User: The target is a carrier domain-containing protein from Actinomycetes.

Target sequence: MSDTKTTLAQLISTVTDLPPEQITDERRFDELDNWTSHTALRLFTALEDRFAIRLDLKTYFQTPTVAALADLIATARPASLPRLR

Starting nanobody, with both chains numbered sequentially: QVQLQESGGGLVQAGGSLRLSCAASGFIDSIVIRGWYRQAPGKEREFVAAIDDYGGTVYADSVKGRFTISRDNAKNTVYLQMNSLKPEDTAVYYCAALSRPRGEYDLYWGQGTQVTVSS

Backbone model:
């Protein structure tokens, strides 16, 4: 859990250019500088790649806080399933 | 390198419909999300809709129920079906594609297509 949250904070920092220290568990995405639809989409692809998971795009966009996103990552399906759509 | 080409824009009366198309070419195997943004005069570019490789979709609240994003994998093309158009929908519409990282983390953009909705 802490390793996931550390990695998550670093990825959010990368797409937003914010220091990782600003990316706290209770932080809301709609309160972050540089949180836009395209930074959200960049993070989505980085998360799937880094954690080897699949995220539901609608659920991801509705996720309000860093802590909620960490929970979503922890319960996400593995990316080992083929992309068949 | 990914290249995106939009088509289908034009002038339409309020209440009307248009269908935008965006064909992708180049290194398309790395694309994981495709979508549409729009930019009205004097406003920032805003998100409209996106579709992922699994068929999952997301829409801006302002277009839900009126716009539908879809894809044709055989043609490497995504579509935006726009119904019940309003003058507020007037904008340049941009196709966007986000690739899996091989040093490319930004969206690829098309040149844009103008949609004008007259009252």
């Amino acid at each position: 859990m802490s390793d996931t949250k550390t990695t998550l904070a670093q990825l959010i920092s990368t797409v937003t250019d914010l220091p990782p220290e600003q990316i706290t568990d209770e932080r809301r995405f709609d309160e972050l500088d540089n949180w836009t639809s395209h930074t959200a989409l960049r993070l989505f692809t980085a998360l799937e790649d880094r954690f080897a998971i699949r995220l539901d795009l609608k659920t991801y966009f509705q996720t309000p806080t860093v802590a909620a996103l960490a929970d979503l990552i922890a319960t996400a399906r593995p990316a080992s399933l083929p992309r068949l759509r | 390198q990914v290249q995106l080409q939009e088509s289908g824009g034009g002038l339409v009366q309020a209440g009307g419909s248009l269908r935008l198309s965006c064909a992708a070419s180049g290194f398309i195997d790395s694309i994981v999300i495709r979508g549409w943004y729009r930019q009205a005069p004097g406003k920032e570019r805003e998100f409209v809709a996106a579709i992922d490789d699994y068929g999952g979709t997301v829409y801006a609240d302002s277009v839900k129920g009126r716009f539908t994003i879809s894809r044709d994998n055989a043609k490497n093309t995504v579509y935006l079906q726009m119904n019940s158009l309003k003058p507020e929908d007037t904008a340049v519409y941009y196709c966007a594609a986000l690739s899996r990282p091989r040093g490319e983390y930004d969206l690829y953009w098309g040149q844009g297509t103008q949609v004008t909705v007259s009252s």

Reply: Every structure and outcome here is a model's prediction, not an experimental measurement.

User: If the nanobody takes V32→S, G56→R and L107→F, what happens to binding?

Reply: Predicted binding stays about the same. In CDR3, F107 extends the contact with target H38 to L41 and R42, and in CDR2, R56 meets target D56. In CDR1, however, serine loses most of valine's contact with target T45. Gains and losses may cancel, and the starting design remains the current lead.

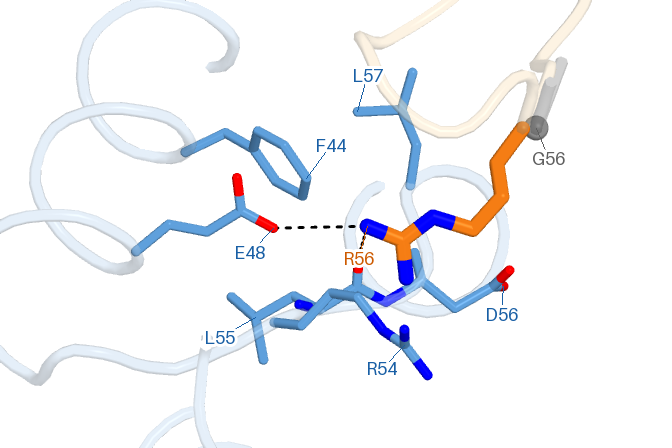
G56→R near target D56 and L57, with the old residue gray, the new one orange and the target blue. Here and below, any dashes link polar atoms that lie close in one sampled model; the discussion ignores those that don't recur across predictions.

User: Choose one label for D53→R, Y54→R and Y105→V together: beneficial, detrimental or neutral.

Reply: Neutral, as predicted, so none is kept. Originally, binder D53 forms a salt bridge with target R83, binder Y54 hydrogen-bonds to target R54, and Y105 has no steady partner. The variant cannot be placed reliably, so its contacts are unknown.

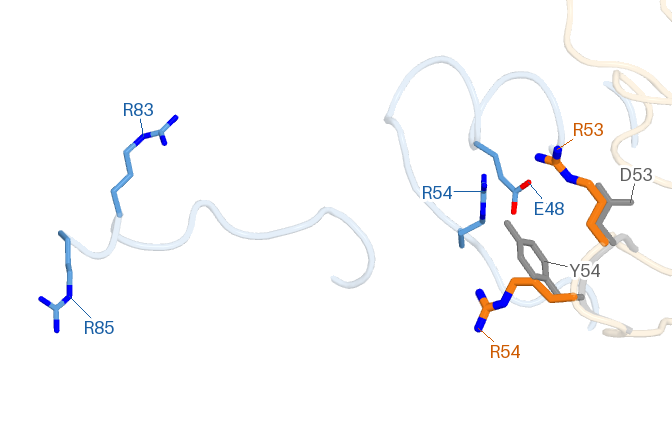
Y54→R and D53→R with target E48, R54, R83 and R85.

User: Describe the change in predicted affinity from P101→F.

Reply: Predicted affinity holds steady, and proline stays. This CDR3 residue only grazes target D49, so there may be little to lose, though the variant's pose is uncertain.

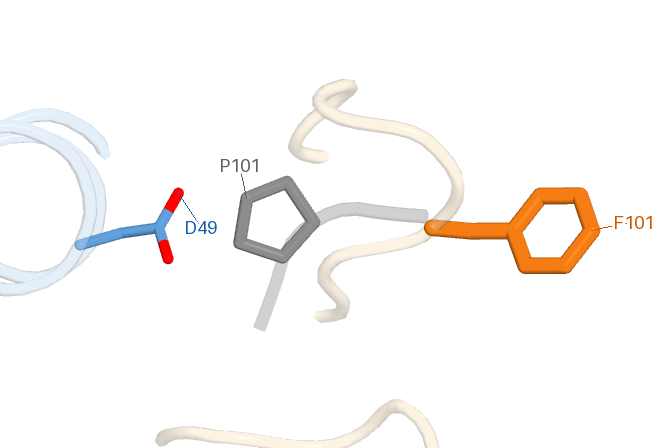
P101→F beside target D49.

User: What happens to binding with R100→L?

Reply: Modelled binding stays put, and arginine is retained. Binder R100 pairs with target D49 but also lies near the positive target R83. Leucine would remove both attraction and repulsion, although no dependable pose confirms that trade.

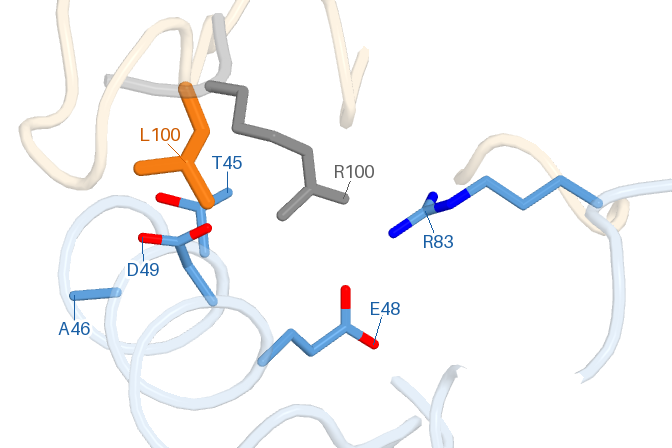
R100→L overlaid on the earlier pose, near target D49 and R83.

User: Which label fits Y54→L, G55→W and V58→Q?

Reply: Detrimental in the prediction, so all are dropped. In the current lead, Y54 bonds to target R54, V58 rests on target L57 and F61, and G55 has no stable contact. Polar glutamine may suit that hydrophobic patch poorly, but the new pose is unresolved and no substitution is isolated.

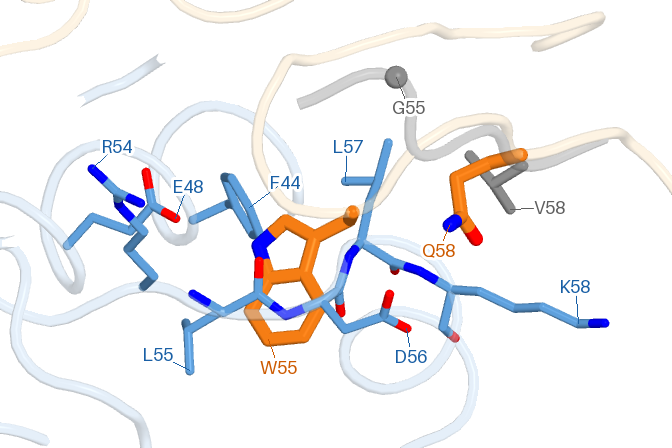
V58→Q and G55→W overlaid on the earlier pose, near target L55, D56 and L57.

User: How does affinity respond to D52→N?

Reply: Predicted affinity rises, making this the current lead. Aspartate in CDR2 lies against target L57, whereas asparagine lightly brushes target F44, L55 and L57. A neutral amide is probably easier to accommodate than a charge beside these hydrophobic residues. Binder R100 also loses its unfavorable proximity to target R83.

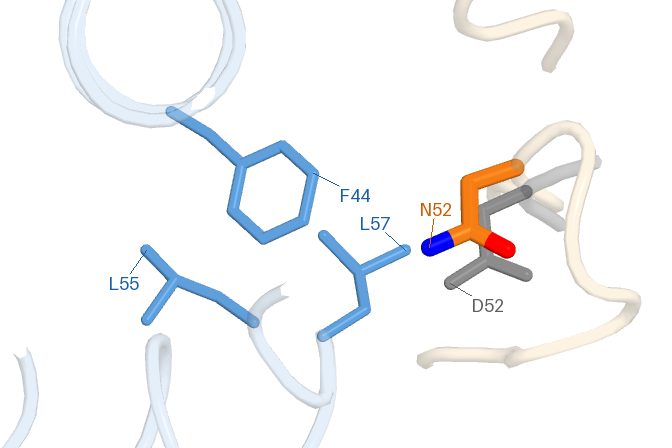
D52→N beside target F44, L55 and L57.

User: With N52 in place, what does P101→F do to binding?

Reply: Computed binding hardly moves, so it is not adopted. Neither residue holds a target contact. Elsewhere, binder Y54 and Y105 pick up target R83 and R42, while binder I33 and L98 let go of target T45, perhaps an even exchange.

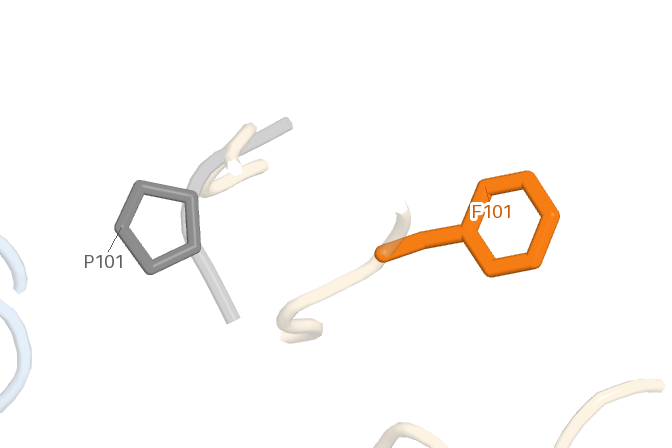
P101→F with the old binder overlaid on the new pose and no target residue close enough to draw.

User: Is Y54→R alone beneficial, detrimental or neutral?

Reply: Neutral by prediction, so tyrosine stays. Arginine trades the hydrogen bond to target R54 for a salt bridge with target E48 and a hydrogen bond to the backbone of target L55. It also lies against the positive target R54, which may offset those gains.

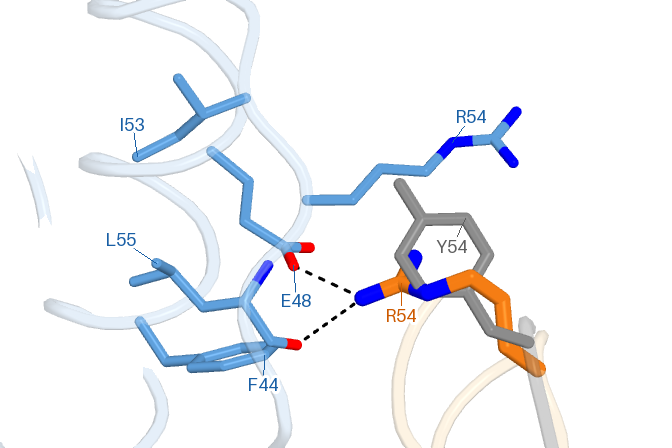
Y54→R among target E48, R54 and L55.

User: Describe the effect of Y54→G on affinity.

Reply: Predicted affinity falls, and glycine is rejected. The hydrogen bond and packing with target R54 disappear, and the pose shifts. This suggests that a substantial side chain here helps anchor CDR2.

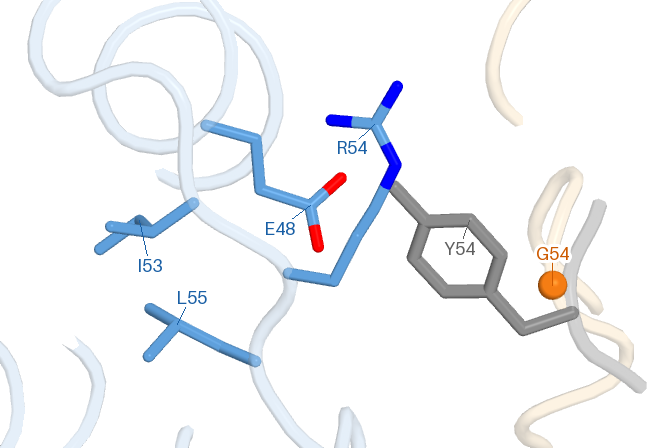
Y54→G near target E48, I53, R54 and L55.

User: What happens to binding if Y54→R comes with R100→I?

Reply: Binding is predicted to decrease, so the pair is dropped. Binder R54 again reaches target E48 and L55, while I100 loses arginine's faint contact with target D49. Since Y54→R alone is neutral, R100→I appears costly in this setting, though so small a contact hardly explains it.

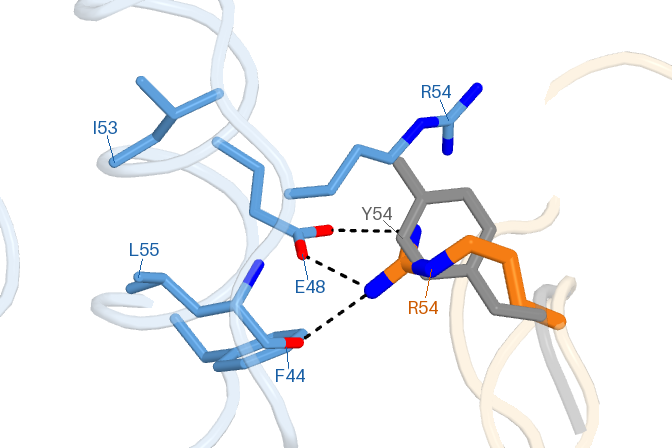
Y54→R with target F44, E48, R54 and L55.

User: Choose a label for I28→Y.

Reply: Neutral in the model, leaving the current lead unchanged. Isoleucine only skims target R85 and tyrosine finds no lasting partner, so this CDR1 position seems peripheral.

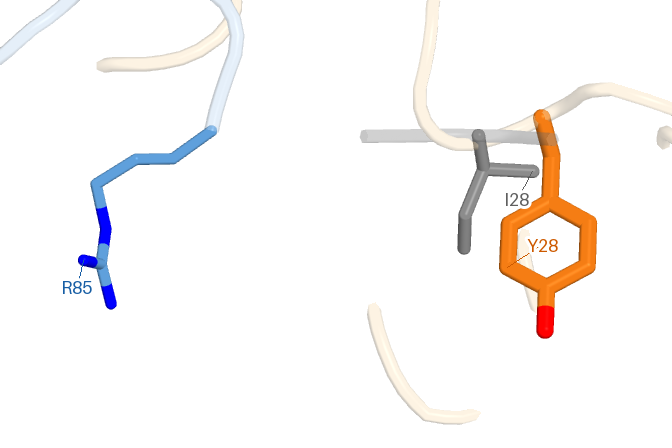
I28→Y near target R85.

User: How does affinity change with I33→M and Y54→I?

Reply: Predicted affinity falls sharply, and neither is kept. Binder I33 normally sits against target L41, F44 and T45, where flexible methionine may fit poorly. Isoleucine at 54 cannot make tyrosine's hydrogen bond to target R54. Either could be responsible, and the variant has no trustworthy pose.

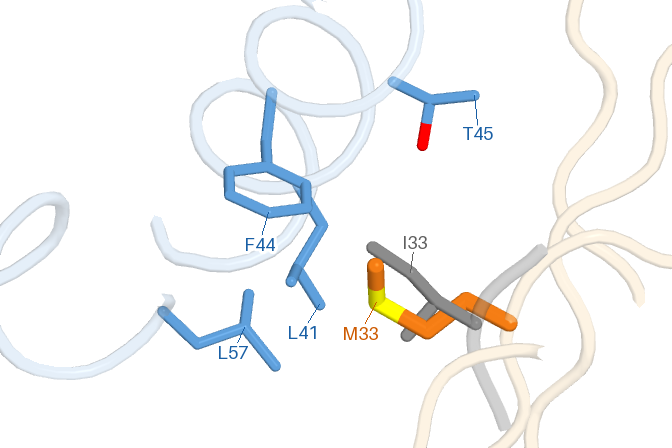
I33→M with target L41, F44, T45 and L57.

User: What does I31→F do to binding?

Reply: Expected binding stays put, so isoleucine remains. This CDR1 residue loses a glancing contact with target R85. Binder D53 regains its salt bridge with target R83 and binder Y105 meets target R42, without evident benefit.

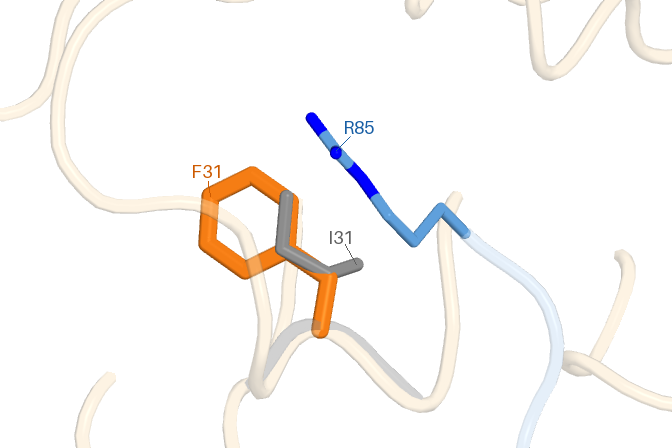
I31→F near target R85.

User: How would you label V32→I?

Reply: Detrimental, according to the prediction, so valine stays. Both side chains lean on target T45, and binder D53 even gains a salt bridge with target R83. The contacts do not explain the loss, though the extra carbon might crowd the site.

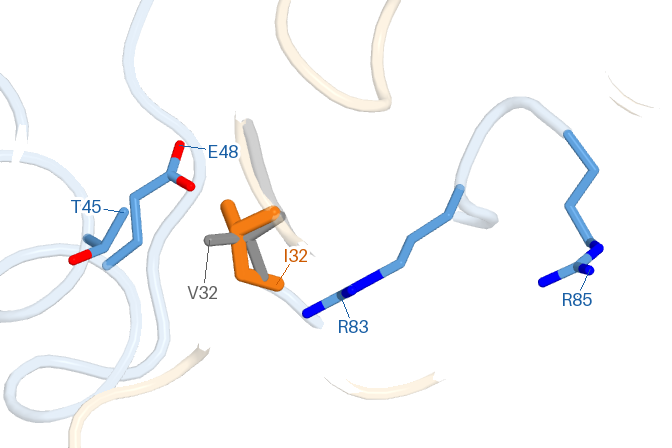
V32→I with target T45, E48, R83 and R85.

User: Describe the affinity change from R100→I, P101→F and L107→D.

Reply: Predicted affinity rises, and all three enter the current lead. Where leucine simply rests on target H38, D107 adds a hydrogen bond to it and a salt bridge with target R42. I100 now lies against target D49, while F101 has no steady contact. Framework Y37 also switches its hydrogen bond from target S37 to H38. An acid facing H38 and R42 is a plausible source of the gain, but this trial does not isolate it.

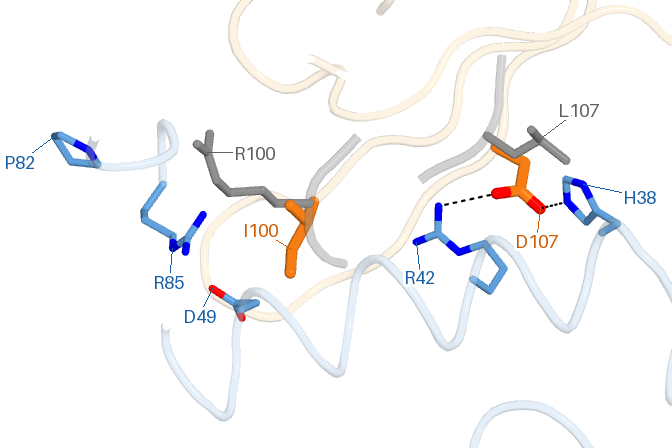
L107→D and R100→I with target H38, R42 and D49.

User: What happens to binding after S99→Y?

Reply: Predicted binding is essentially unchanged, and tyrosine is not carried forward. A backbone hydrogen bond between binder S99 and target R42 disappears, while binder Y54 gains contact with target E48, possibly compensating.

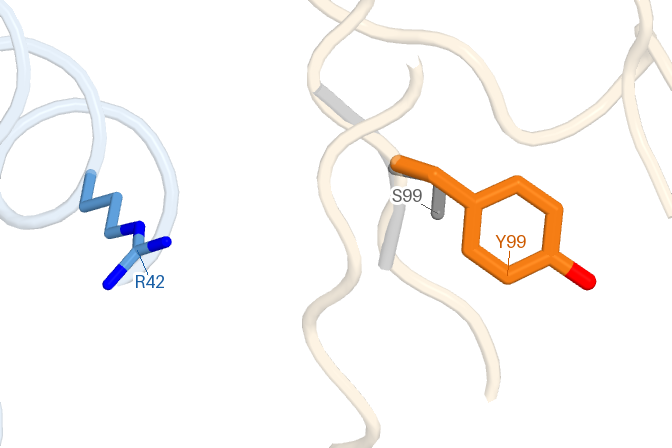
S99→Y near target R42.

User: On this current lead, which label does Y54→R get?

Reply: Beneficial in the prediction, so it is kept. Tyrosine now only rests against target R54, without its earlier hydrogen bond. Arginine adds the salt bridge to target E48 and the bond to the backbone of target L55, and binder Y105 gains a hydrogen bond to target D49. The like charge remains nearby, but there may now be less to sacrifice than when this substitution scores as neutral on the earlier design.

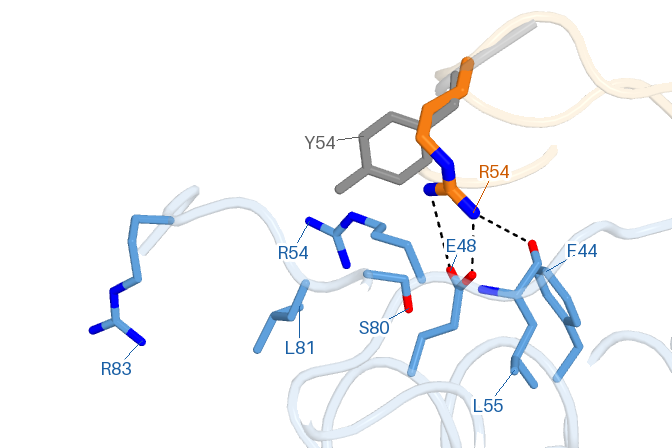
Y54→R among target E48, R54, L55 and R83.

User: What is the change in affinity with R34→M and S99→T?

Reply: Predicted affinity rises, and both join the current lead. Neither position touches the target steadily before or after, although binder Y105 now settles against target D49. The effect may be indirect, through the shape of CDR1 or CDR3, and cannot be assigned to either substitution.

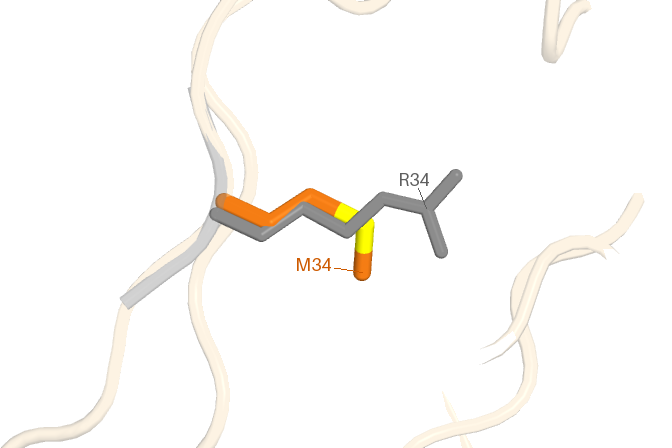
R34→M, with no target residue close enough to draw.

User: What happens to binding with L98→V?

Reply: Modelled binding decreases, so leucine stays. From CDR3, it spans target H38, L41 and R42, whereas valine touches only target T45. Framework F47 also loses target L41. The shorter side chain probably leaves this helix face less well covered.

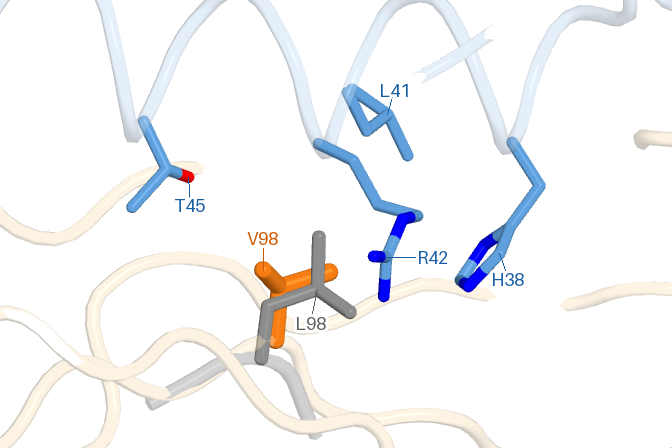
L98→V with target H38, L41, R42 and T45.

User: Which design is best overall, and what does this target want from a binder?

Reply: The best carries R34→M, D52→N, Y54→R, S99→T, R100→I, P101→F and L107→D. It is predicted to bind far better than the start, with a confidently modelled interface.

Final sequence: QVQLQESGGGLVQAGGSLRLSCAASGFIDSIVIMGWYRQAPGKEREFVAAINDRGGTVYADSVKGRFTISRDNAKNTVYLQMNSLKPEDTAVYYCAALTIFRGEYDDYWGQGTQVTVSS

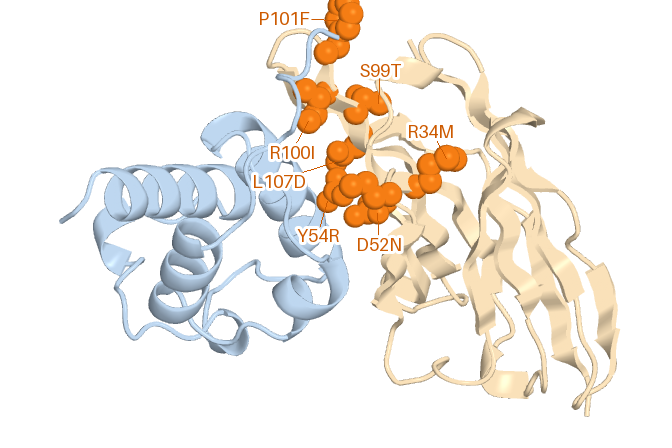
The final complex, with the target pale blue, the binder pale orange and the substituted side chains as orange spheres.

The predictions favor a hydrophobic center with closely matched side chains. Binder V32 meets target T45, I33 covers target L41 and F44, L98 spans target H38, L41 and R42, and V58 lies on target L57 and F61. Binder F47 and A50 add to the cover on L41, and neutral asparagine is preferred to aspartate at binder position 52.

Around that center, they favor complementary polar groups. Binder D107 pairs with target H38 and R42, while framework Y37 and W109 also engage H38. Binder Y105 hydrogen-bonds to target D49, with I100 alongside. Binder R54 reaches target E48 and the L55 backbone, though its advantage appears only after CDR3 changes.

They disfavor enlarging V32 to isoleucine, shortening L98 to valine and stripping position 54 to glycine. Combinations placing leucine or isoleucine at 54 also fare worse, although the accompanying substitutions may share the blame.